A binder for the MmcQ-like protein has to solve a mixed chemical problem. The site is largely helical, and its leucine, methionine and alanine side chains lie among both acidic and basic groups, so a partner must cover the nonpolar surface while accommodating charges of either sign.

The target sequence is: MLTEERFCKLALGFPEAVQSGHFDVTDFRVRGKIFATLRPKDGRAVVKLSPDEQRLLMETAAGQFEPIPGSWGQRGWTRVVLDMADEASVRHAMAMGWRSVAPKTLLQAAP

The starting design is a 77-residue minibinder: MSEKELEEELRRRFERVARILIRMLRRNGAEEEAKELEKAVEEAKRTHSRKSRSGIRAMRRIFRAAPLLYLALRRAR

At the outset, binder helix 1 runs along the target from Asp52 to Thr60, while helix 3 reaches from that stretch across to His92, Met96 and Arg99. Each trial makes one or more swaps in the current lead, the best design up to that point. All structures and outcomes here are computed predictions, and none has been checked by experiment.

In the first trial, were the binder to take on p.Thr47Ala/p.Leu69Ile, the predicted result would be an improvement in binding. Neither position 47 in helix 2 nor position 69 in helix 3 makes a lasting contact with the target, before or after, so contacts do not explain the gain. Alanine favors helices more than threonine does and may steady the fold, but the two effects cannot be separated. Both swaps are carried forward.

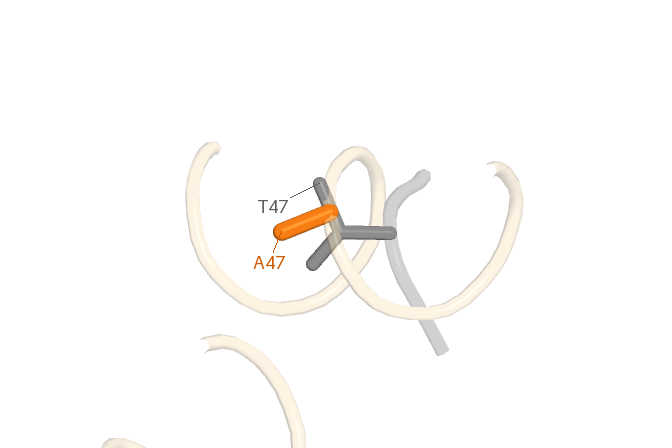
The p.Thr47Ala swap, with the old side chain gray and the new one orange; target residues, blue in close-ups, are too distant to appear here. Throughout, dashed lines are the polar contacts of just the one model drawn; some don't hold up in repeat predictions, and the text doesn't count them.

Binding is next assessed for the p.Arg16Lys/p.Arg27Pro variant, which is predicted to bind far less strongly than the current lead. These helix 1 arginines form salt bridges with target Glu59 and Asp52, respectively, and the variant cannot be placed reliably on the target. Lysine retains the charge, whereas proline removes it and tends to break helices. Proline is thus the likelier culprit, though the pair does not prove it.

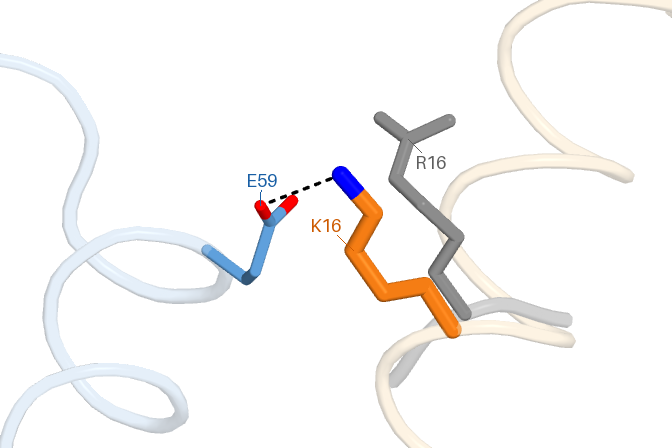
The p.Arg16Lys swap beside target Glu59.

The modelled interaction made by the p.Arg13Leu variant loses a great deal of strength against the current lead. Binder Arg13, in helix 1, holds target Glu59 through both a salt bridge and a hydrogen bond to its backbone. A leucine side chain can supply neither, which probably explains why no convincing bound arrangement emerges.

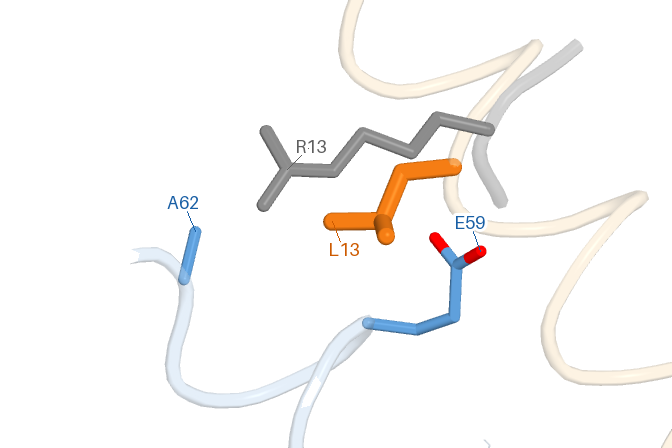
The p.Arg13Leu swap with target Glu59 and Ala62.

Upon p.Leu71Ala, the complex is expected to form far less readily. Leu71 projects from binder helix 3 onto target His92, Ala95 and Met96, and with alanine there the binder has no well-defined placement. A lone methyl group presumably falls short of this largely nonpolar patch.

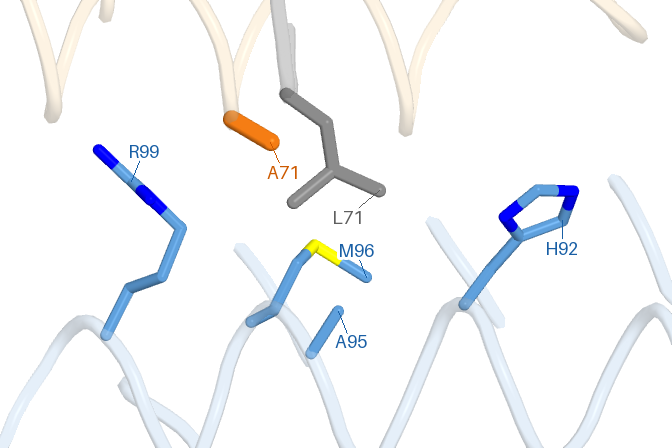
The p.Leu71Ala swap with target His92, Ala95, Met96 and Arg99.

Were the binder to adopt p.Arg27Leu, the computed result would be weaker binding. The salt bridge from Arg27 in binder helix 1 to target Asp52 disappears, and the leucine only grazes that aspartate. Because leucine is comfortable in a helix, the missing charge pair is a more plausible cause than damage to the fold.

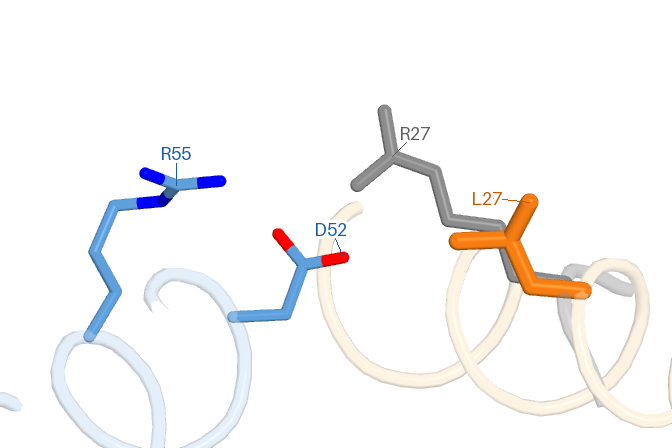
The p.Arg27Leu swap with target Asp52 and Arg55.

When the p.Pro67Phe/p.Leu68Ile variant is assessed, it is predicted to bind much less strongly than the current lead. In binder helix 3, Pro67 nestles against target Leu57 and Thr60, and Leu68 rests on target His92. The variant's position on the target is uncertain. A bulky phenyl ring may crowd the space that proline occupies, although the β-branched isoleucine could also disturb the helix.

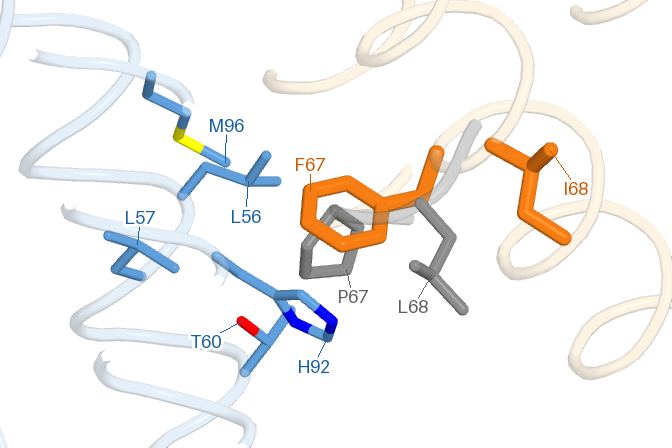
The p.Pro67Phe/p.Leu68Ile variant laid onto the earlier design's pose, with target Leu56, Leu57, Thr60, His92 and Met96.

The interaction made by the p.Leu71Ser/p.Arg75Glu variant loses much of its predicted strength, and no dependable complex is found. In helix 3, binder Arg75 lies against the like-charged target Arg99, so glutamate might seem a natural partner there. Serine, however, is small and polar where binder Leu71 covers target His92, Ala95 and Met96. The alanine result suggests that losing this leucine could suffice, leaving the effect of the charge reversal unknown.

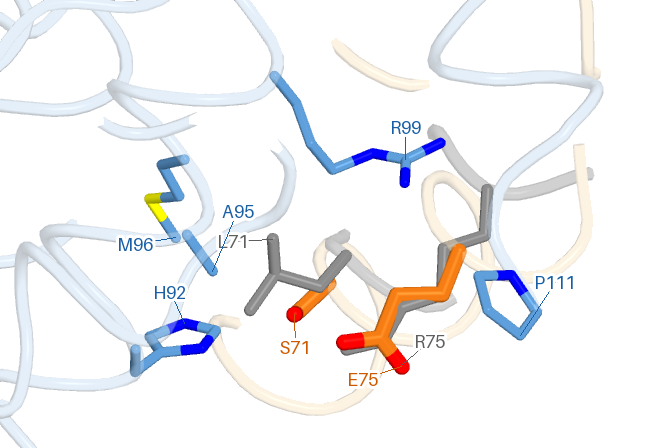
The p.Leu71Ser/p.Arg75Glu swaps with target His92, Ala95, Met96, Arg99 and Pro111.

Upon p.Lys51Gly, the complex is predicted to form far more readily. Binder position 51 lies in a loop, where neither lysine nor glycine keeps steady contact with the target, so the cause appears indirect. Glycine can adopt backbone angles that are costly for other residues, and it may relax the connection between helices 2 and 3. This variant becomes the current lead.

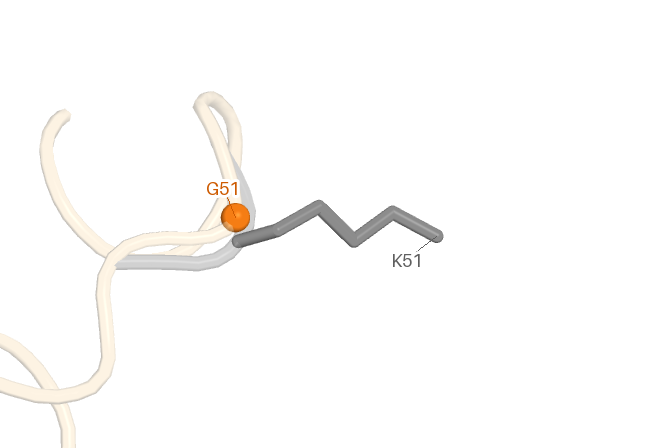
The p.Lys51Gly swap, with no target residue near enough to draw.

Were the binder to take on p.Ile20Arg/p.Pro67Ala, the expected result would be a large loss of binding. Binder Ile20 in helix 1 lies against target Arg55 and Leu56, while Pro67 in helix 3 meets target Leu57, Thr60 and, in this lead, His92. With nonpolar contacts altered on both helices, the variant finds no clear docking position, and the loss cannot be assigned to either swap from this trial.

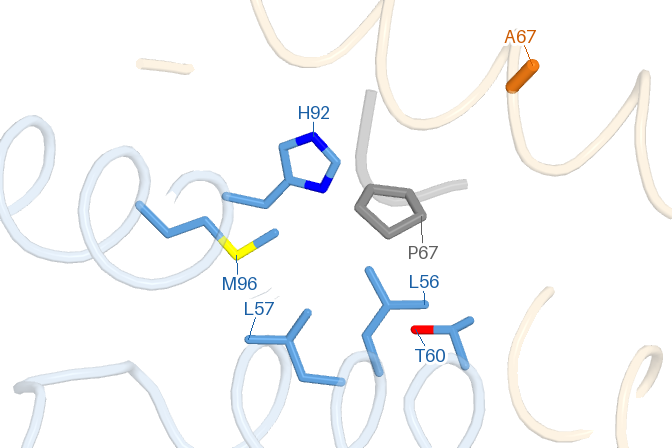
The p.Pro67Ala swap overlaid on the earlier design's pose, with target Leu56, Leu57, Thr60, His92 and Met96.

Binding is then assessed for the p.Arg13Gln variant, which is computed to bind far less strongly than the current lead. The salt bridge from binder helix 1 to target Glu59 at this position is no longer possible, and the bound arrangement becomes unreliable. Glutamine can donate hydrogen bonds, but it is neutral and shorter than arginine. Taken with the leucine result, this suggests a need for charge, reach or both.

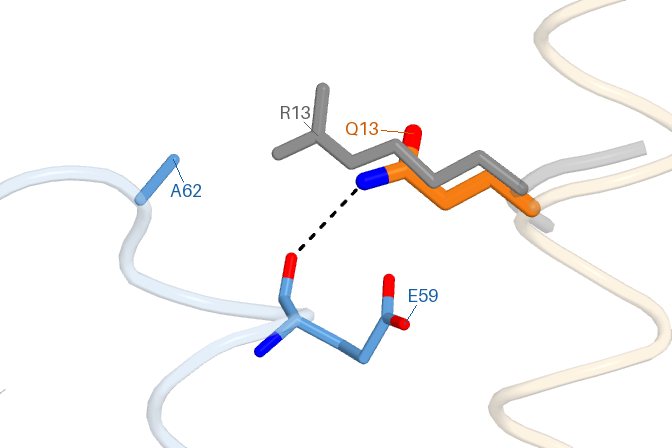
The p.Arg13Gln swap with target Glu59 and Ala62.

The modelled interaction made by the p.Phe63Leu/p.Arg74Glu variant weakens sharply against the current lead. In binder helix 3, Phe63 covers target Glu59 and Thr60, whereas leucine merely brushes Thr60. Binder Glu74 keeps the packing and backbone hydrogen bond with target Arg99 and even adds a salt bridge to it. Yet it also puts a negative charge beside target Glu53, the arginine's former partner. That repulsion may outweigh the new bridge, though looser packing at position 63 could contribute.

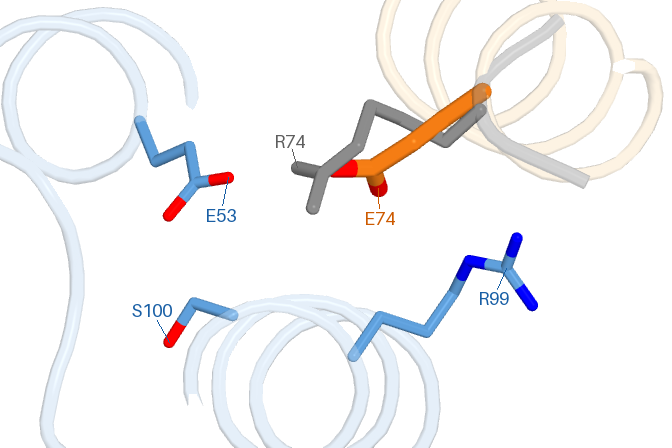
The p.Arg74Glu swap with target Glu53, Arg99 and Ser100.

Upon p.Arg27Lys/p.Arg46Ala/p.Phe63Val/p.Arg74Leu, the complex is predicted to form more readily. Binder Lys27 preserves the salt bridge to target Asp52, and position 46 in helix 2 remains without a lasting contact. Binder Val63 touches target Thr60 but no longer Glu59, against which binder Arg16 now packs. Binder Leu74 gives up the bridge to target Glu53 while keeping the packing and backbone hydrogen bond with target Arg99, and binder Arg75 ceases to lean on that residue.

A neutral side chain at position 74 may suit a spot between opposite charges, since it repels neither. No single swap can be credited, but in this combination both the aromatic ring and the Glu53 bridge are dispensable. All four swaps enter the current lead.

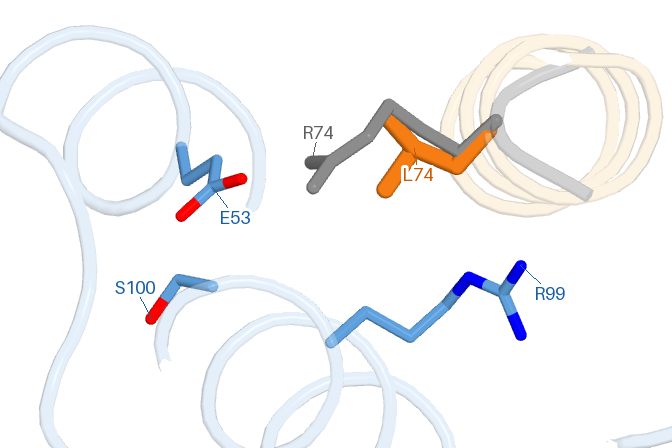
The p.Arg74Leu swap with target Glu53, Arg99 and Ser100.

Were the binder to adopt p.Pro67Ala alone, the predicted result would be a severe loss of binding. Without the proline against target Leu57 and Thr60, no trustworthy placement is obtained. Alanine is ordinarily the better helix former, so the inference is that proline supplies something particular, perhaps the fit of its compact ring or a local shape in binder helix 3.

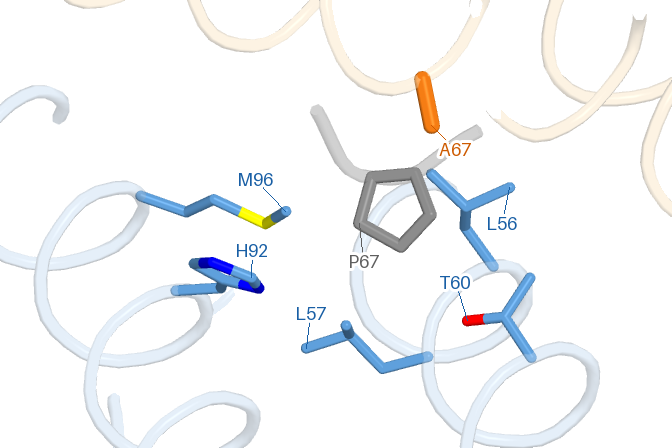
The p.Pro67Ala variant laid onto the earlier design's pose, with target Leu56, Leu57, Thr60, His92 and Met96.

Assessed next is the p.Arg13Gln/p.Ile20Arg/p.Asn28Glu/p.Glu36Gln variant, which is expected to bind far less strongly than the current lead. Binder Asn28 in helix 1 and Glu36 in helix 2 have no regular partners on the target, but Arg13 engages target Glu59, and Ile20 meets target Arg55 and Leu56. The variant's mode of binding is unresolved. Since p.Arg13Gln alone has that effect in an earlier lead, it may be enough here too.

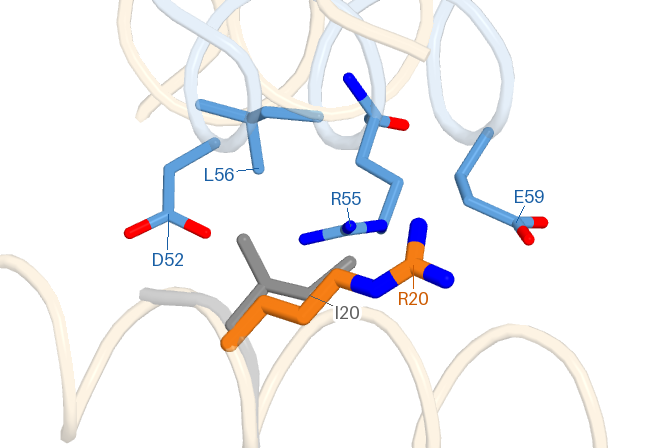
The p.Ile20Arg swap overlaid on the earlier design's pose, with target Asp52, Arg55, Leu56 and Glu59.

The interaction made by the p.Ile20Arg variant loses predicted strength against the current lead. From helix 1, the arginine still contacts target Arg55 and Leu56 and adds packing and a salt bridge with Asp52. Elsewhere, binder Leu21 and Pro67 gain contact with target Leu56 and His92, respectively, while binder Arg16 and Val63 lose their packing against target Glu59 and Thr60. The new bridge apparently does not repay the cost of placing a long, charged side chain over a leucine and beside another arginine.

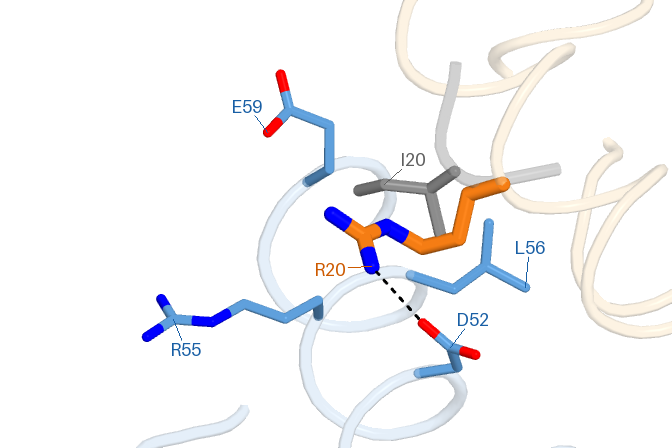
The p.Ile20Arg swap with target Asp52, Arg55, Leu56 and Glu59.

Upon p.Leu68Gln, the complex is computed to form about as readily as before. Glutamine in binder helix 3 rests on target His92 as leucine does, suggesting that this contact tolerates polarity. Binder Ile20 gains contact with target Asp52, and Pro67 with target His92 and Met96, while Val63 leaves target Thr60 and Tyr70 loses its hydrogen bond and packing with target Glu53. These shifts may cancel, and the swap is not kept.

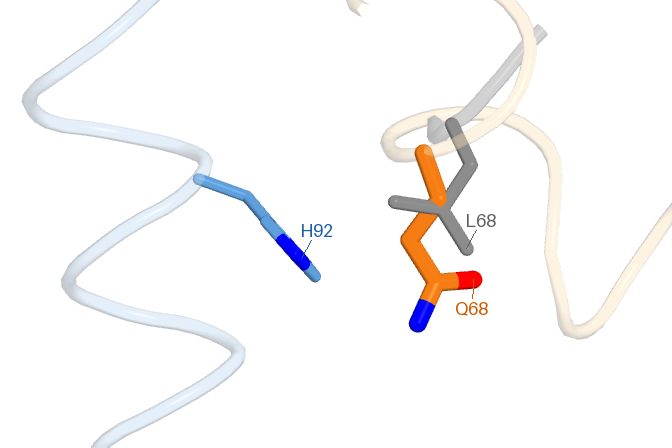
The p.Leu68Gln swap beside target His92.

Were the binder to take on p.Ile20Arg/p.Lys27Arg, the modelled result would be a decline in binding. Both helix 1 arginines form salt bridges with target Asp52, and Arg20 still lies against target Arg55 and Leu56. As with p.Ile20Arg alone, binder Arg16 stops packing against target Glu59, and binder Arg23 no longer sits near the like charge of target Arg55. The resemblance points to position 20 as the cause.

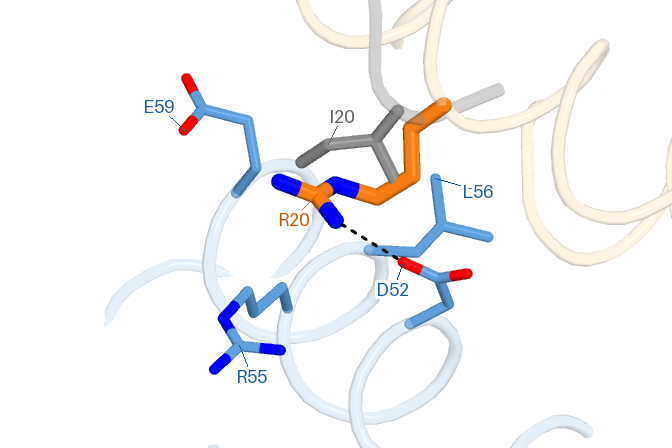
The p.Ile20Arg swap among target Asp52, Arg55, Leu56 and Glu59.

When binding is assessed for the p.Lys27Arg variant, it is predicted to be about as strong as that of the current lead, which stays in place. Either side chain bridges from binder helix 1 to target Asp52. Given the weaker result with leucine, the positive charge seems to matter more than the group that carries it.

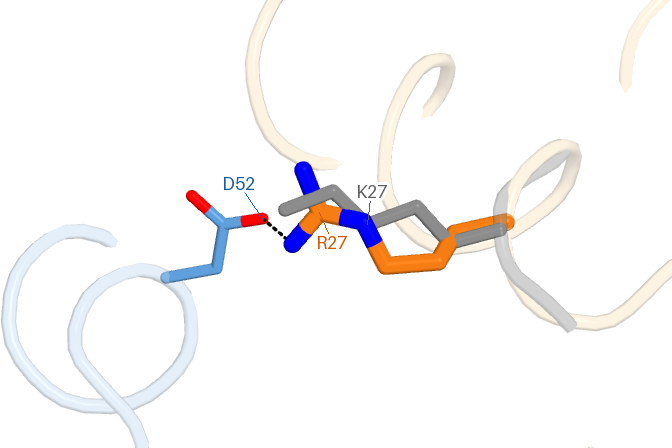
The p.Lys27Arg swap beside target Asp52.

The best design overall therefore carries p.Arg27Lys/p.Arg46Ala/p.Thr47Ala/p.Lys51Gly/p.Phe63Val/p.Leu69Ile/p.Arg74Leu. It is predicted to bind far better than the starting design, with a confidently modelled interface.

Its sequence is: MSEKELEEELRRRFERVARILIRMLRKNGAEEEAKELEKAVEEAKAAHSRGSRSGIRAMRRIVRAAPLIYLALLRAR

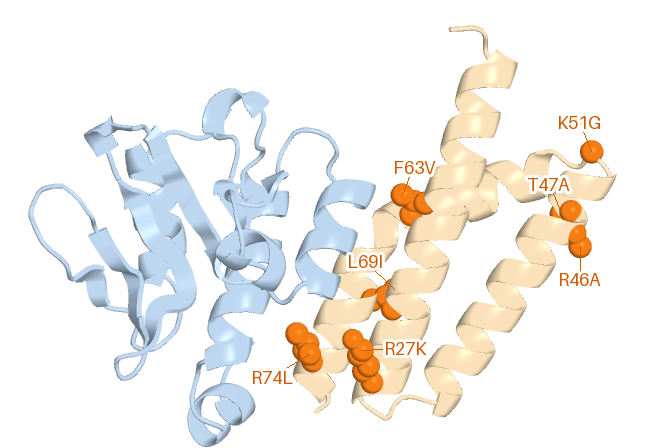
The whole final complex, with the target pale blue, the binder pale orange and the side chains that differ from the start as orange spheres.

Against this target, the predictions favor a nonpolar center bordered by positive charges. On binder helix 1, Arg13 and Arg16 pair with target Glu59, while Arg23 and either lysine or arginine at position 27 pair with target Asp52. Between them, binder Val17, Ile20 and Met24 cover the surface around target Leu56 and Thr60. On helix 3, they favor proline at position 67 against target Leu57 and Thr60, and leucine at position 71 over target His92, Ala95 and Met96, with binder Tyr70 alongside. Binder position 68 accepts leucine or glutamine, and Val63 and Leu74 serve well in the combination tried. Away from the interface, glycine is strongly favored at loop position 51.

The swaps that the predictions disfavor are those that neutralize binder position 13 or 27, shrink Leu71, replace Pro67 or put arginine at position 20, even though it gains a salt bridge there. On less direct evidence, proline at binder position 27 and an acidic side chain at position 74, beside target Glu53, are also best avoided.